Researcher: The binder covers a patch of helices and loops on an ATPase from Cyanophyceae. It is a minibinder of 94 residues.

The target sequence is: MLTLEEGLAIVEQILPQGCLNKAQKIIFRSSWGGQSYHEIARAFDYDYGYIKDTGSKLWQLLTEILGEKVTKLNFKGVLQRYVKLKTGNEGFLAS

The starting design is: SDAFLDEAVRLVGAGRHDEAYQLIAETIIRRMLAAGKGLDINKALDSLADILDLFADRYRERFPEVSQQEALRLVENMYPEIAPILHEMIARLQ

What lies under it?

Modeller: Binder helices 3 and 4 cover the target's stretch from G33 to E39, its lysine-rich stretch from K69 to K76, and its K52. All structures and changes in binding here are computed, with no measurement to confirm them.

Researcher: The first step is I to R at position 85, in binder helix 4. The isoleucine has no lasting contact with the target.

Modeller: It ranks about level with the start, which remains the working design. Arginine makes no lasting contact either, so its charge probably has nothing to act on.

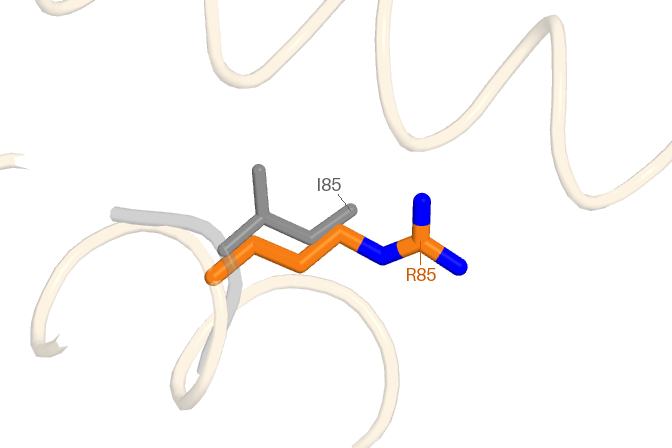
I to R at position 85, with no target residue near enough to draw; close-ups show the old side chain gray, the new one orange and target residues blue. These views use one predicted model apiece and draw its polar contacts as dashes; the text goes by what most predictions agree on, which may be fewer bonds.

Researcher: What about A to G at position 56, in helix 3? That alanine doesn't engage the target.

Modeller: The edit is predicted to strengthen binding, and it enters the working design. Glycine adds no contact, so the cause is unclear. Losing the methyl group might let the neighbouring interface residues settle differently.

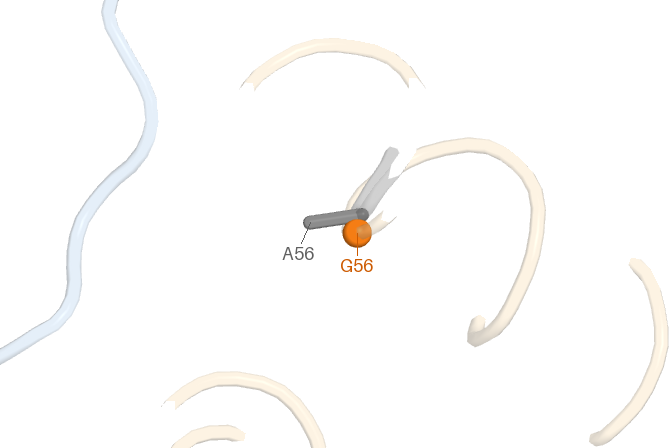
A to G at position 56, with no target residue close enough to show.

Researcher: N to Y at position 42, in helix 3? The asparagine rests against target K69, with a backbone hydrogen bond to it.

Modeller: That ranks far lower and is dropped. The binder can't be placed reliably on the target. A backbone bond needs no particular side chain, so the ring's bulk may be the trouble, though that is tentative.

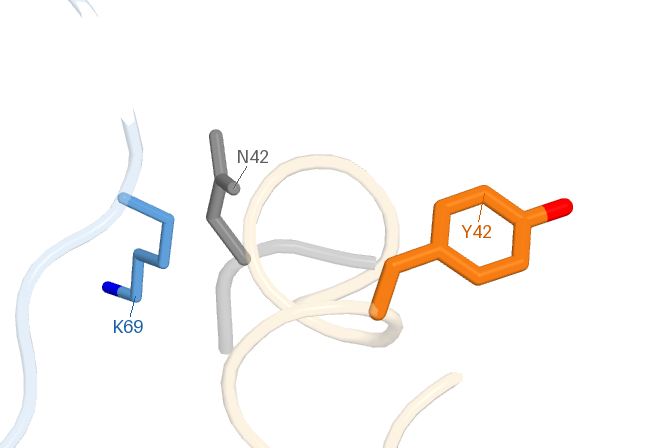
N to Y at position 42 beside target K69, with the variant overlaid on the earlier pose.

Researcher: E to K at position 76, in helix 4? The glutamate forms a salt bridge with the target's K76.

Modeller: The calculation strongly disfavors it, so glutamate stays. The new lysine sits close to the target's lysine, and repulsion between their positive charges is the likely cost.

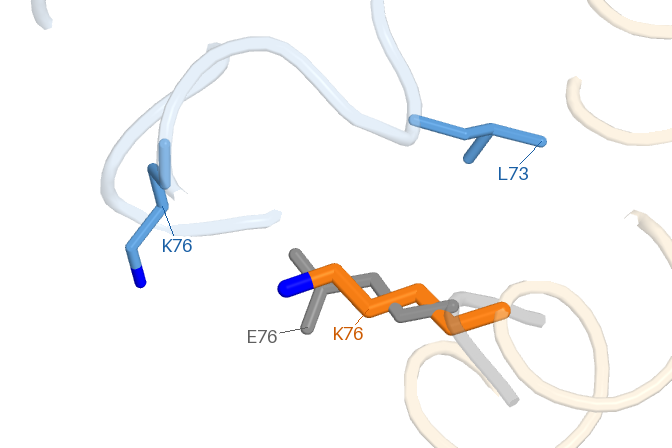
E to K at binder position 76, with target L73 and K76.

Researcher: Q to T at position 68, in helix 4, where glutamine lies against target G34?

Modeller: The ranking barely moves, and the edit isn't kept. Threonine also touches G34, so a shorter, branched side chain seems sufficient.

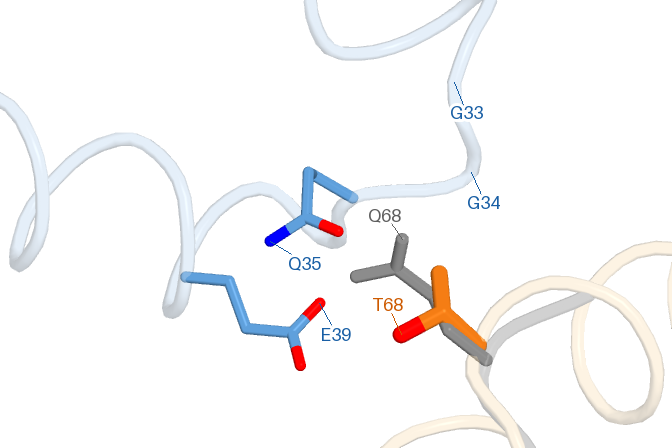
Q to T at position 68, with target G33, G34, Q35 and E39.

Researcher: P to A at position 80, also in helix 4? The proline has no persistent contact with the target.

Modeller: This scores above the working design and is carried forward alongside G56. Alanine makes no contact itself, but the binder's adjacent Y79 gains a hydrogen bond to target T71. Proline lacks the amide hydrogen that helices use for backbone bonding, so replacing it may let the helix present Y79 better.

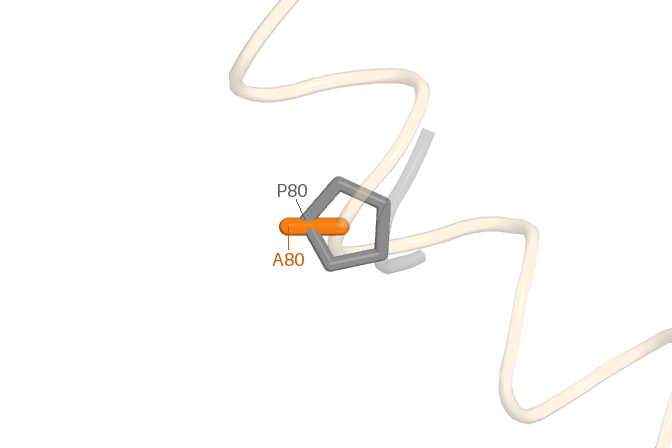
P to A at position 80, with no target residue in drawing range.

Researcher: Q to R at position 68, changing the glutamine that meets target G34?

Modeller: Predicted binding is essentially unchanged, so glutamine remains. Arginine touches target G34 and Q35 and forms a salt bridge with E39. The cost of shedding water and fixing a long side chain may cancel that attraction.

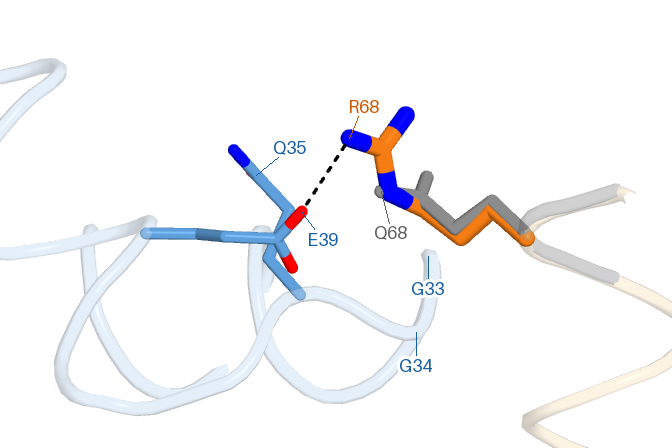
Q to R at position 68, with target G33, G34, Q35 and E39.

Researcher: L to Y at position 72, in helix 4? This leucine also sits against target G34.

Modeller: The two rank about equally, and leucine stays. Tyrosine keeps the G34 contact. Binder D53 now leans on target Y37, and binder Q68 hydrogen-bonds to the backbone of target G33 and G34, but binder E76 loses its salt bridge. These shifts may offset one another.

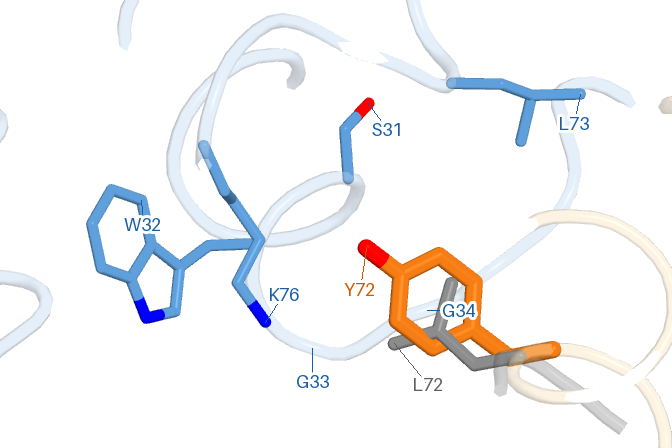
L to Y at position 72, with target S31 to G34, L73 and K76.

Researcher: D to R at position 46, in helix 3? The aspartate has a salt bridge to target K69.

Modeller: It is predicted to bind far worse and is discarded. The binder adopts a different pose, in which arginine holds no lasting contact. Trading a short acid for a long, positive side chain probably removes an anchor at K69.

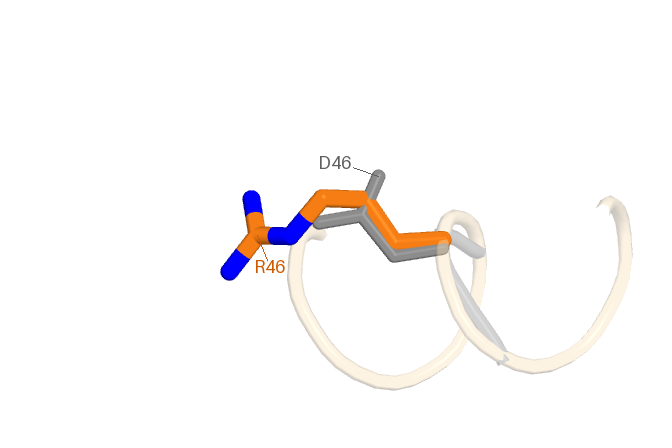
D to R at position 46, with the old binder overlaid on the new pose and no target residue near enough to draw.

Researcher: A to E at position 35, in helix 2, where alanine doesn't engage the target?

Modeller: The calculation shows no real preference, so the working design stands. Glutamate finds no partner on the target either, which fits a position outside the interface.

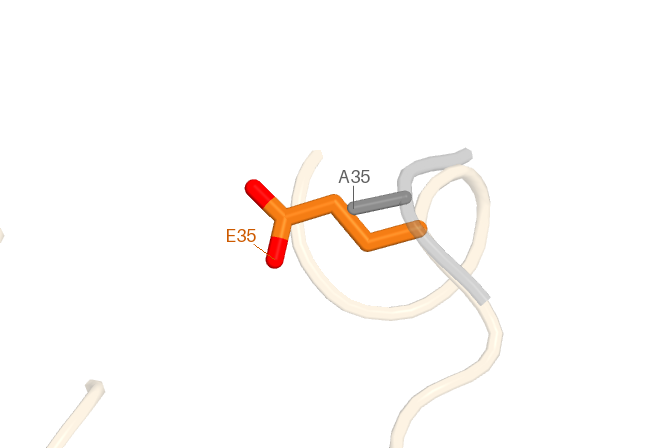
A to E at position 35, with no target residue close enough to show.

Researcher: D to W at position 46, replacing the aspartate paired with target K69?

Modeller: That scores far below the working design, so aspartate stays. The pose changes, with tryptophan lying against target T63 and K69. Since a neutral ring and arginine both fare badly, charge reversal can't be the whole explanation. Both remove the acid and add bulk, and either could matter.

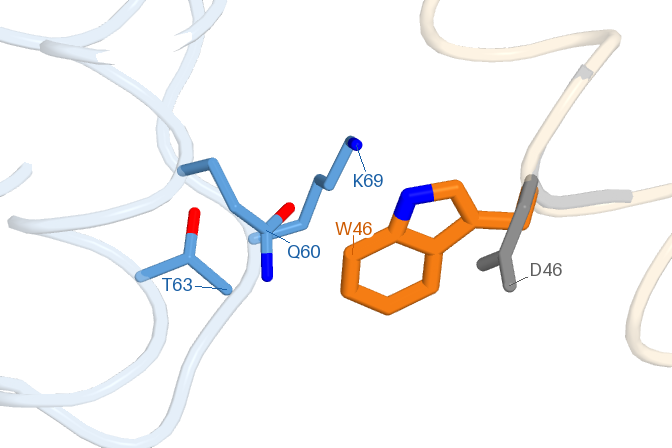
D to W at position 46, with target Q60, T63 and K69 and the old binder overlaid on the new pose.

Researcher: D to E at position 57, in helix 3? The aspartate hydrogen-bonds to target S36 and sits near the like charge of target E39.

Modeller: It ranks much the same and isn't adopted. Glutamate touches and hydrogen-bonds to target S36 and H38, and binder Q68 gains a bond to the backbone of target G33. Binder D50, however, no longer rests against target K52. The extra reach seems to rearrange contacts without net benefit.

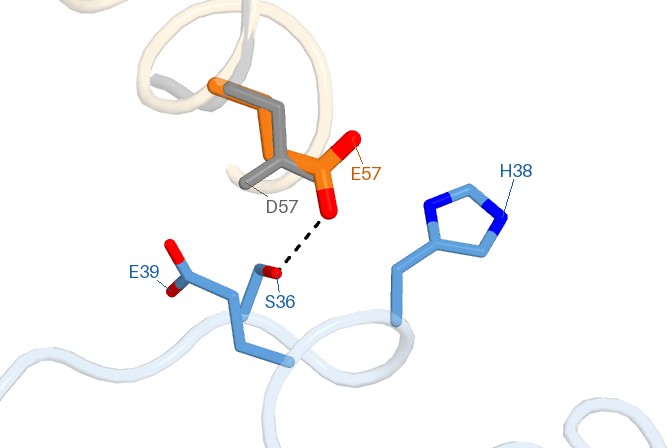
D to E at position 57, with target S36, H38 and E39.

Researcher: Q to N at position 68, shortening the side chain against target G34?

Modeller: There is little change in rank, and glutamine is retained. Asparagine still meets G34. With threonine and arginine also level, this position appears tolerant of varied polar side chains.

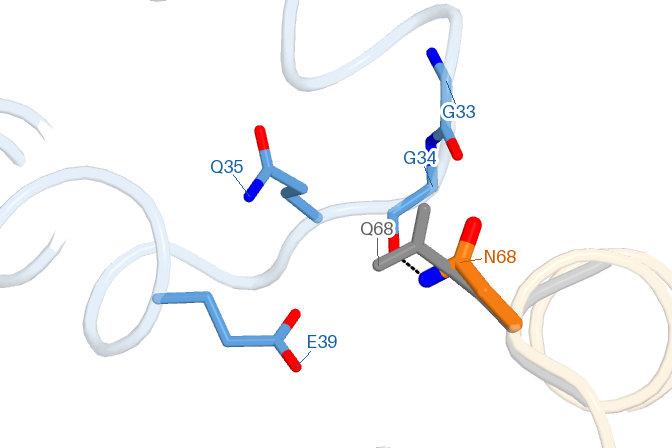
Q to N at position 68, with target G33, G34, Q35 and E39.

Researcher: L to Q at position 45, in helix 3? The leucine lies along target K69.

Modeller: Predicted binding holds about steady, and the edit is set aside. Glutamine lies against K69 too, suggesting that this contact doesn't require a hydrophobic residue.

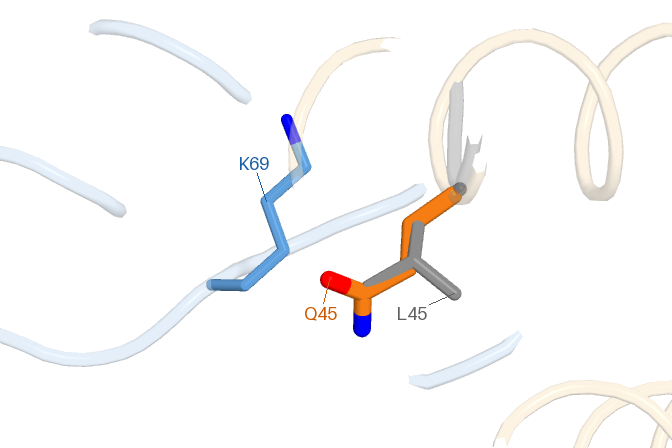
L to Q at position 45, with target K69.

Researcher: D to E at position 53, in helix 3? The aspartate touches target S36 and K72, forms a salt bridge with that lysine and hydrogen-bonds to the backbone of target Y37.

Modeller: The edit is predicted to weaken binding, so it isn't kept. Glutamate preserves those interactions, but binder D50 stops resting against target K52. That loss also came with the neutral edit at 57, so it is an unconvincing explanation alone. More likely, the extra methylene fits awkwardly between closely spaced partners.

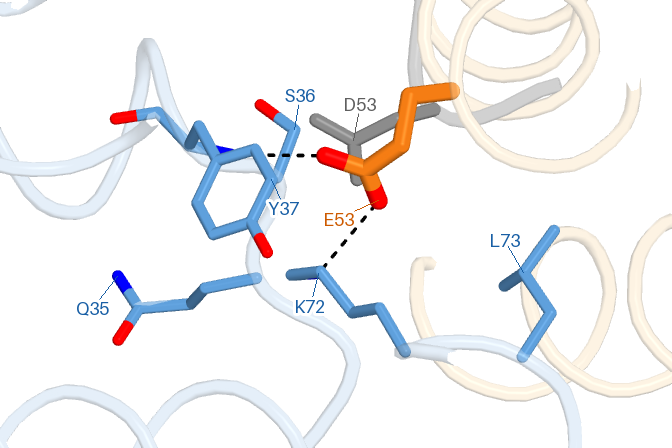
D to E at position 53, with target Q35, S36, Y37, K72 and L73.

Researcher: Q to E at position 69, in helix 4? The glutamine hydrogen-bonds to the backbone of target G33.

Modeller: It is neither favored nor disfavored to any real degree, and glutamine stays. Glutamate, which lacks the amide's hydrogen donor, loses the contact. That bond apparently contributes little.

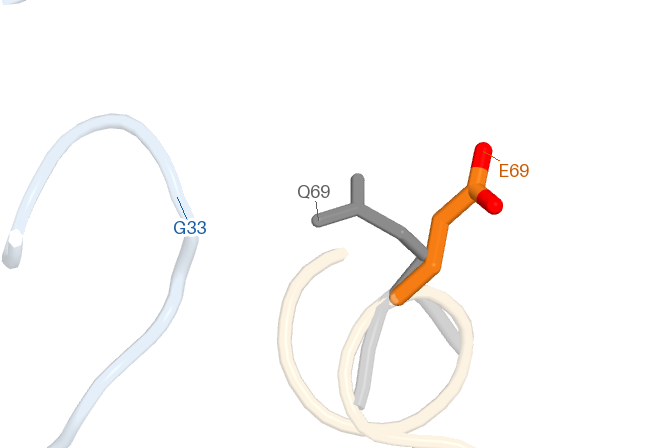
Q to E at position 69, with target G33.

Researcher: E to Q at position 76, changing the glutamate that pairs with the target's K76?

Modeller: It scores about even with the working design, which stays as it is. Glutamine only grazes target L73 and K76. The salt bridge therefore looks dispensable, and lysine's large penalty here probably comes from introducing a positive charge.

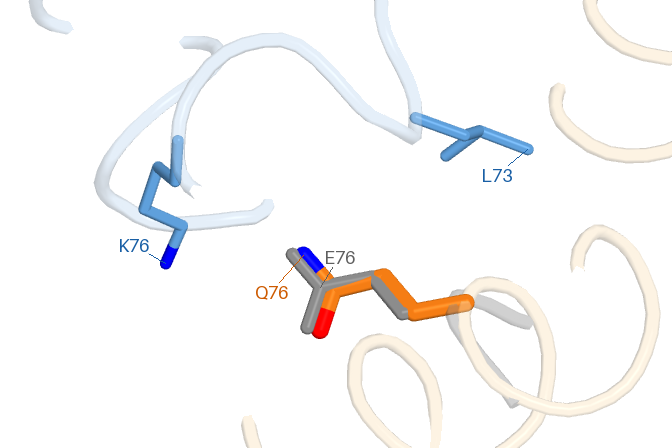
E to Q at binder position 76, with target L73 and K76.

Researcher: Which design ranks highest overall?

Modeller: The one carrying A to G at position 56 and P to A at position 80. It ranks far higher than the start and has a confidently predicted interface, although neither edited residue makes a lasting contact with the target.

Its sequence is: SDAFLDEAVRLVGAGRHDEAYQLIAETIIRRMLAAGKGLDINKALDSLADILDLFGDRYRERFPEVSQQEALRLVENMYAEIAPILHEMIARLQ

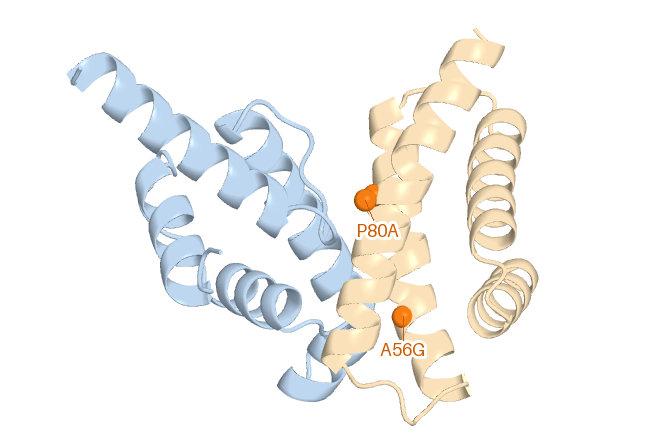
The final complex, with the target pale blue, the binder pale orange and side chains that differ from the start as orange spheres.

Researcher: What does this target want from a binder?

Modeller: The predictions favor short acids on helix 3: aspartate at 46 facing target K69, and aspartate at 53 between target K72 and the backbone of Y37. They also favor keeping asparagine at 42, with glycine at 56 and alanine at 80 beside the contact residues.

Binder D50 and R60 form salt bridges with target K52 and E39, while binder A49, L52, V75 and Y79 cover the target's loop from T71 to N74, though none of these was varied. Positions 45, 57, 68, 69 and 72 tolerate the replacements tried, and 76 accepts an acid or a neutral amide.

The calculation disfavors a bulky ring at 42, large non-acidic residues at 46, a longer acid at 53 and lysine opposite the target's K76. Added contacts alone don't guarantee better predicted binding on this surface.